Substitutions in a minibinder against an excisionase-family DNA-binding domain

The target is an excisionase-family DNA-binding domain protein from Hyphomicrobiales.

Target sequence: MSEVVGSAAGGEKAAYTIPEFGADHGIGRSLVYEEIASGRLKCRKVGRRTIILAKDAAAWRDALPEGRAA

Starting binder, 92 residues: MDEEEEIEDLMDTVMAAFAENNPEAVIAAINEVAEKILARRAKPKGGGKKDKKKQEKIEKKFIKFLEILIARAEESDKDLKKILKKIKAEFA

All structures and binding outcomes here are computed, and none has been tested by experiment.

The first step is D12Y, in the binder's first helix. D12 lies against target I18, forms a salt bridge with R29, and hydrogen-bonds to Y33 and, through backbone, to T50. The mutant is predicted to be strongly affinity-reducing, and the model cannot place it reliably. A bulky neutral ring probably fits poorly where a short carboxylate serves several partners. The parent sequence, meaning the best design so far, remains the starting binder.

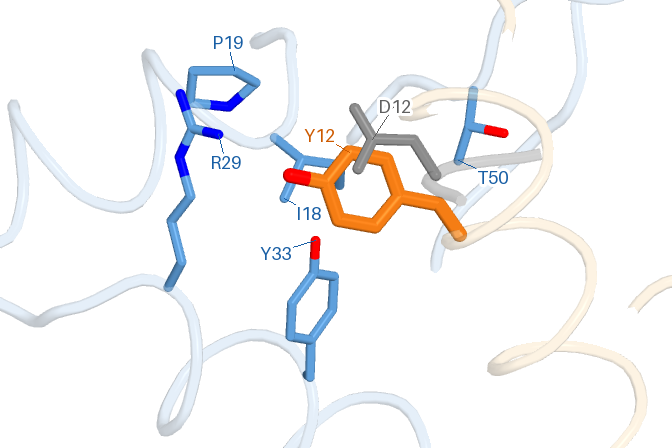
D12Y near target I18, R29, Y33 and T50, with the old side chain gray, the new one orange and target residues blue. Each close-up shows one of several predicted models, with close polar atoms joined by dashes; the text counts only contacts that most of the models share.

D12S+F65Y alters the same aspartate along with F65, which rests on target Y33 from the third helix. The predicted hold on the target is looser. Y65 touches target S30 and Y33, while S12 hydrogen-bonds to T50 but has no bridge to R29. The missing charge is a plausible cause, though the tyrosine may contribute.

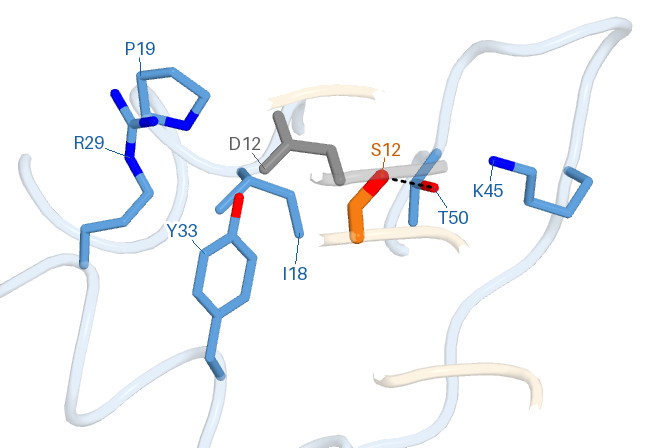
D12S near target I18, R29, Y33 and T50.

E8N replaces another first-helix acid that forms a salt bridge with target R29. Binding would probably be almost untouched, and the parent sequence stays. N8 still leans on the arginine without the bridge, which may be dispensable while binder D12 pairs with R29.

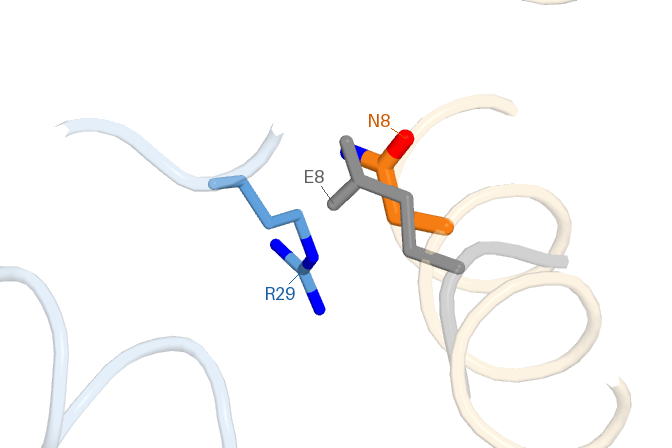
E8N beside target R29.

D12Q+T13A changes the aspartate and its neighbor T13, which hydrogen-bonds to the backbone of target R48. The pair produces a large loss in predicted binding, leaving no dependable pose. Glutamine is longer than aspartate and uncharged, and alanine lacks a hydroxyl, so either could be responsible.

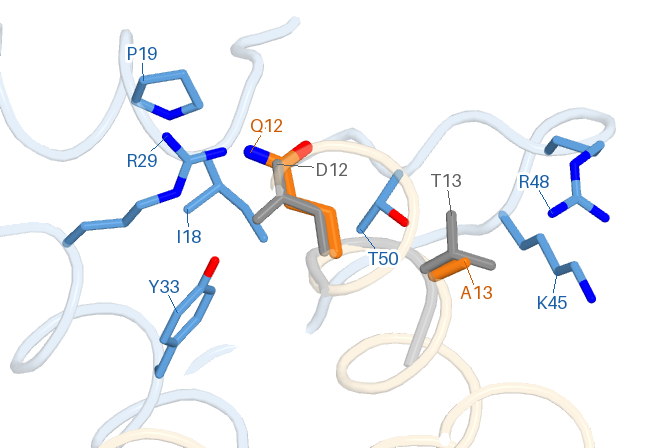
D12Q+T13A, laid onto the earlier pose, near target R29, Y33, R48 and T50.

D9E+A19R enlarges two first-helix residues: D9, which grazes target R29, and A19, which grazes target I36 and C43. Applied to the parent sequence, it strongly disfavors modelled binding, and no convincing complex forms. The first substitution conserves charge, so the likelier problem is a long, charged arginine beside a largely nonpolar patch.

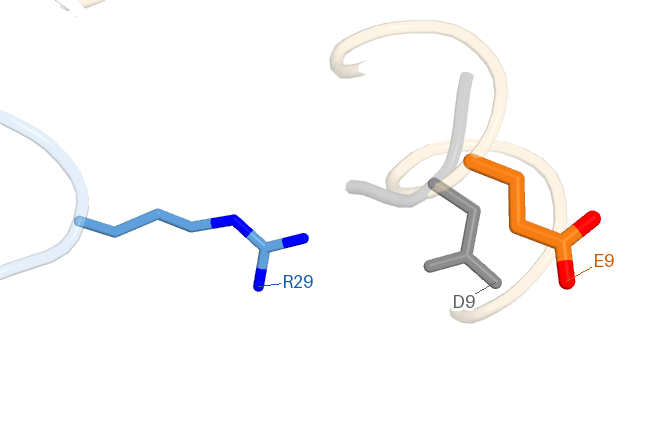
D9E, laid onto the earlier pose, beside target R29.

A17E puts an acid at a first-helix position with no lasting target contact. Predicted affinity turns out higher, and this variant becomes the parent sequence. E17 lies along target K45 and forms a salt bridge with it, which probably explains the gain. Binder M15 also reaches target I18, and A16 gains a backbone hydrogen bond to target T50, while T13 loses its bond to target R48.

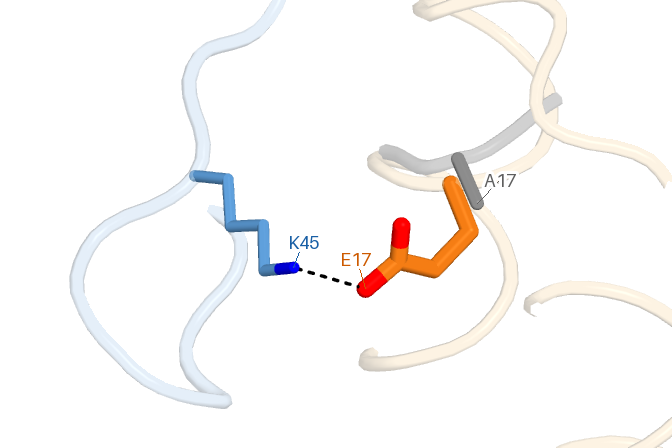
A17E beside target K45.

E17D+E20L shortens the new acid and replaces E20, which also lies against target K45. The mutant is classed as affinity-reducing in the prediction. D17 keeps the salt bridge but no longer packs along the lysine, while L20 touches it without offering a charge. The contacts just gained by M15 and A16 disappear, as does the bridge from binder E32 to target R48. Both reach and charge may matter around K45.

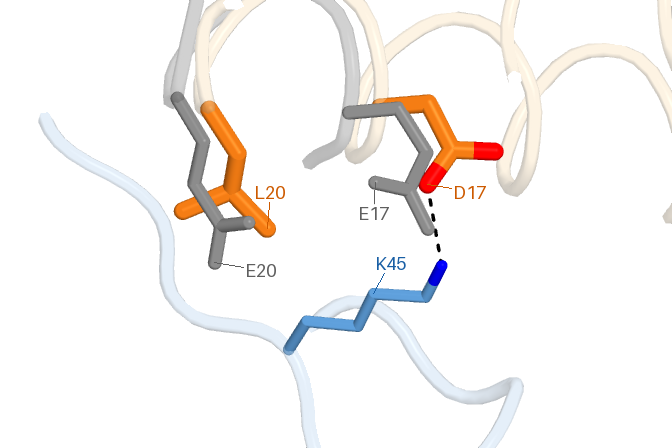
E17D+E20L beside target K45.

L10A+I68Q changes L10, which only brushes target R48, and third-helix I68, which sits against target S30, Y33 and E34. The binder's computed hold loosens. A10 has no lasting contact, and Q68 hydrogen-bonds to S30 and E34 but gives up the packing on Y33. Those bonds may be poor compensation for nonpolar contact, although the loss of leucine could also count.

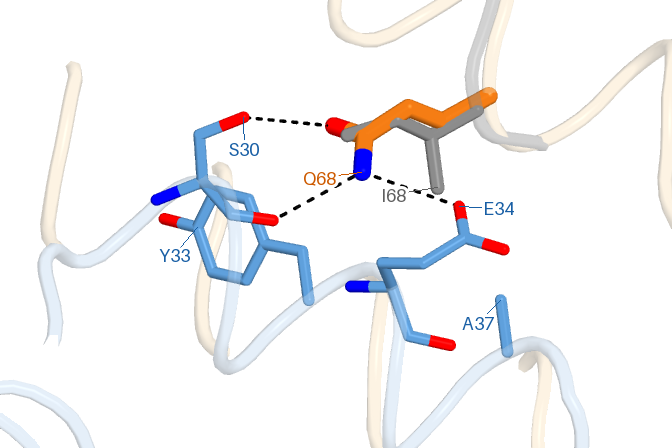
I68Q near target S30, Y33, E34 and A37.

M15T+F65I replaces both M15, which spans target I18, Y33, I36 and A37 from the first helix, and F65, its companion on Y33. Binding would probably be severely compromised, and the variant has no trustworthy pose. Shorter, beta-branched side chains presumably cannot cover this hydrophobic surface as methionine and phenylalanine do.

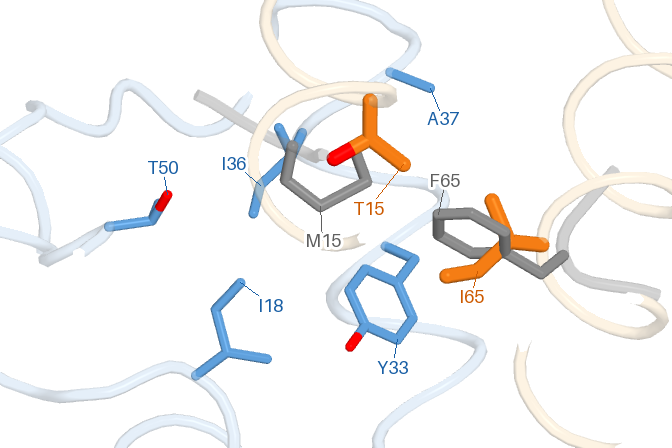
M15T+F65I near target I18, Y33, I36 and A37.

A19L+E20N revisits the alanine near target I36 and C43 and the glutamate on target K45. Introduced into the parent sequence, it causes a large predicted loss of binding, with no reliable placement. Leucine suits a nonpolar patch chemically but may be too bulky here, and asparagine removes a charge near the lysine.

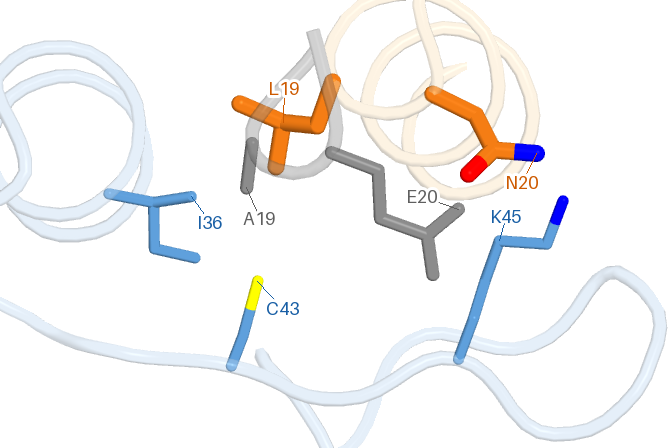
A19L+E20N near target I36, C43 and K45.

D12F+E20D exchanges the aspartate paired with target R29 for a ring and shortens the acid on target K45. The combination is predicted to disfavor binding strongly, and its pose is uncertain. The resemblance to D12Y points to the ring, though E20D is not tested alone.

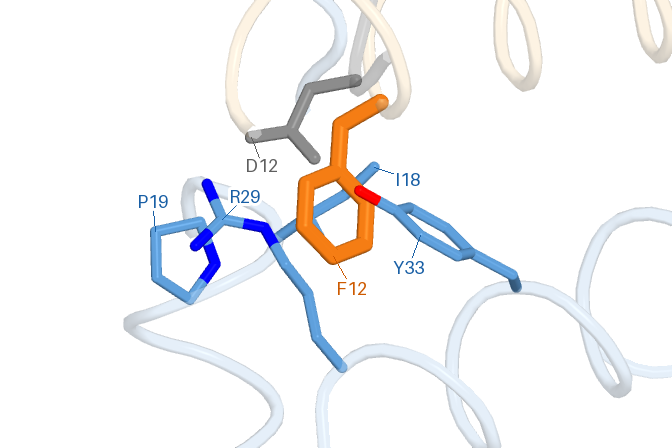
D12F, laid onto the earlier pose, near target I18, P19, R29 and Y33.

In D9E+R72H, the first position now forms a salt bridge with target R29, while third-helix R72 rests on target A37 and S38, close to the like charge of R40. Computed affinity is essentially unchanged, so neither substitution is kept. E9 only skims R29, whereas H72 keeps the packing, hydrogen-bonds to target E34 and presumably eases the repulsion. A loss and a gain may cancel. The tolerance of E9 here also casts further suspicion on A19R in the earlier pair.

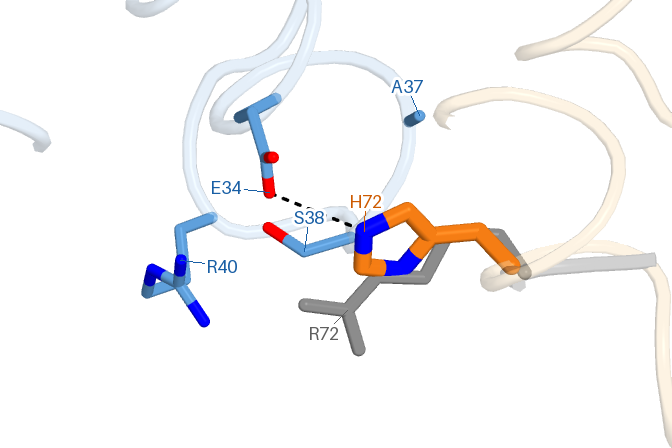
R72H near target E34, A37, S38 and R40.

A19N+E32Q changes the alanine beside target I36 and C43, together with second-helix E32, which bridges to target R48. The prediction classes this mutant as affinity-reducing. N19 packs against both neighbors and hydrogen-bonds to the C43 backbone, but Q32 has no lasting contact. Binder M15 loses target I18, and A16 loses its bond to target T50. The missing bridge, or a helix nudged aside by asparagine, could outweigh the new contacts.

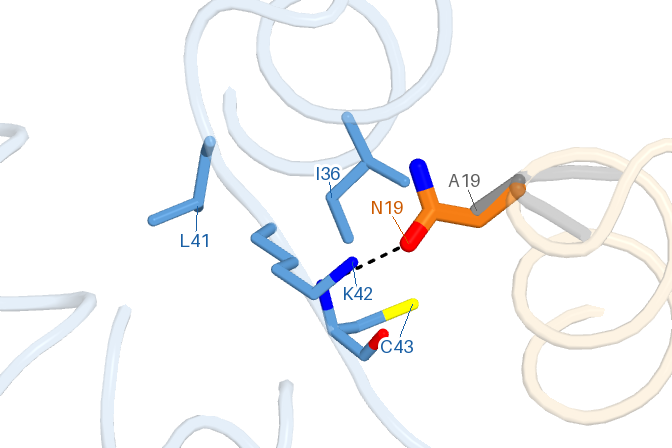
A19N near target I36, L41, K42 and C43.

D12Q+A16H alters the aspartate at target R29 and Y33 along with A16, which nestles against K45 and T50 on the target's strands. The predicted hold is far looser, and no credible pose emerges. Histidine may crowd the strands, but D12Q has already appeared in a similarly poor variant and could suffice.

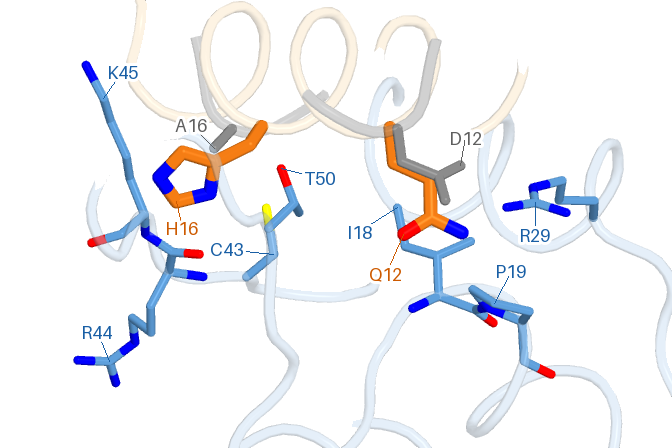
A16H+D12Q, laid onto the earlier pose, near target I18, R29, K45 and T50.

M15A+F65M changes the two hydrophobic residues that share target Y33. Binding would probably be compromised. Both replacements still touch Y33, and A15 touches target I36, but it misses I18 and A37. Backbone hydrogen bonds from binder D12 and A16 to target T50 vanish, and binder D9 switches from target R29 to R49. Reduced nonpolar bulk seems to let the helix shift.

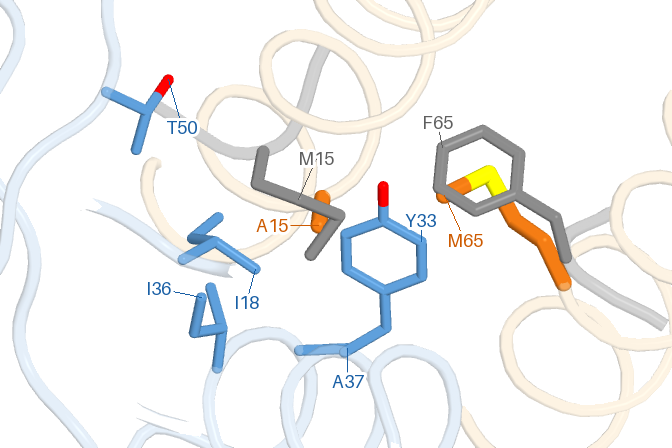
M15A+F65M near target I18, Y33, I36 and A37.

T13S removes a methyl group from a residue now resting on target R48. It produces no appreciable net change in predicted binding and is not retained. S13 only brushes target R48 and T50, suggesting that the threonine's packing contributes little.

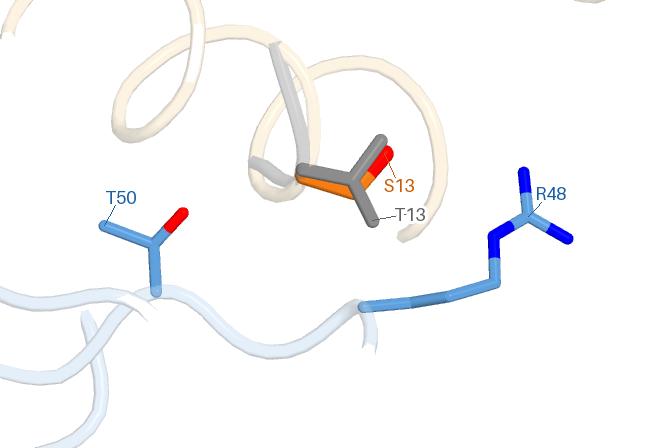
T13S near target R48 and T50.

G46R+R72H combines a substitution at a binder loop glycine, which has no lasting target contact, with replacement of the arginine near target A37, S38 and R40. The pair favors predicted binding and is carried into the parent sequence. H72 packs against target E34, A37 and S38, hydrogen-bonds to E34 and avoids the like-charge encounter with R40. R46 stays clear of the target, so contacts reveal no role for it. Since R72H gave no net gain alongside D9E, neither substitution can take sole credit.

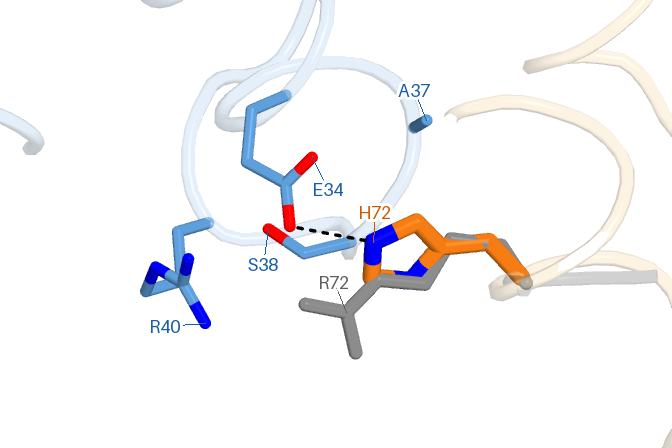
R72H near target E34, A37, S38 and R40.

F65L replaces the ring on target Y33 with an aliphatic side chain. Modelled affinity turns out lower. L65 still touches Y33, and binder D12 and T13 gain hydrogen bonds involving backbone, but M15 loses target I18 and A16 loses its bond to target T50. The larger, flat phenylalanine probably seats the binder better.

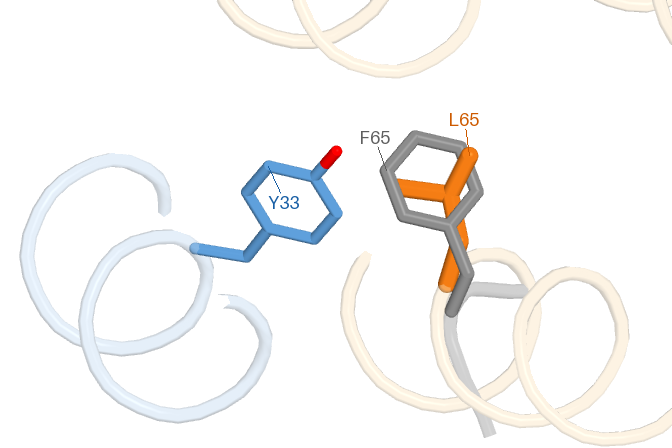
F65L beside target Y33.

M1Q changes the binder's N-terminal residue, which has no lasting target contact. The mutant is predicted to be affinity-neutral and is not adopted. Q1 likewise stays away from the target, which would explain the lack of effect.

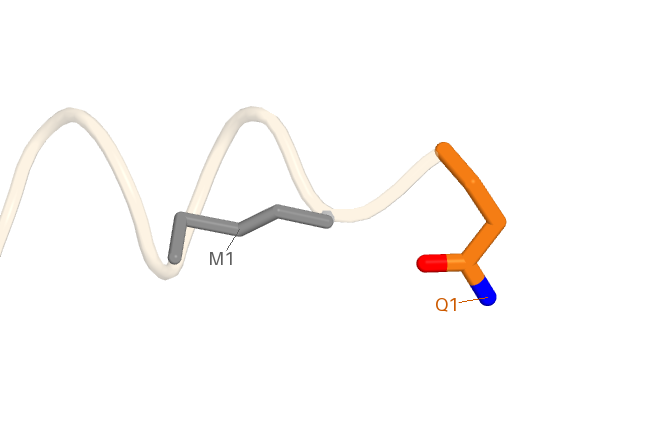
M1Q, with the old binder laid onto the new pose and no target residue close enough to draw.

The best design carries A17E+G46R+R72H. Its interface is modelled with confidence, and its predicted binding is far better than that of the starting binder.

Best sequence: MDEEEEIEDLMDTVMAEFAENNPEAVIAAINEVAEKILARRAKPKRGGKKDKKKQEKIEKKFIKFLEILIAHAEESDKDLKKILKKIKAEFA

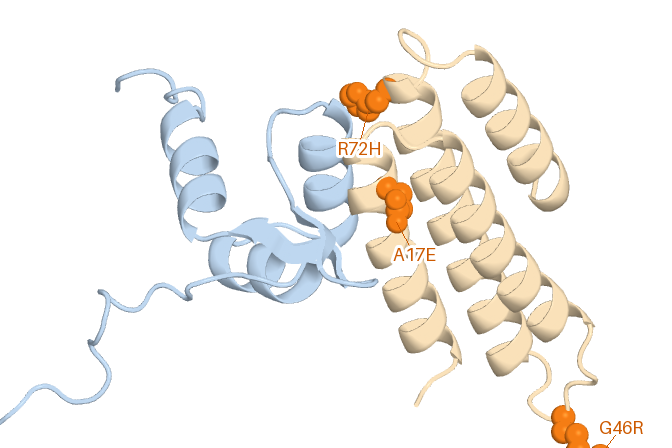
The final complex, with the target pale blue, the binder pale orange and side chains that differ from the start as orange spheres.

For this target, the predictions favor a hydrophobic center flanked by acids. Binder M15, F65 and I68 cover the surface around target Y33, and variants that shrink them or make them more polar fare worse. Position 12 appears to need a short carboxylate that serves both target R29 and Y33, with aromatic replacements especially poor. A glutamate at 17 gains a salt bridge to target K45. Paired substitutions also suggest keeping E20 beside that lysine, E32 opposite target R48, and alanines at 16 and 19, where bulk is best avoided.

Histidine at 72 appears to suit the region between target E34 and R40, though its predicted benefit is seen only together with G46R. Positions 1, 8 and 13 tolerate the substitutions tried. New hydrogen bonds are not enough in these models when they come at the cost of the central packing or the main charge pairs.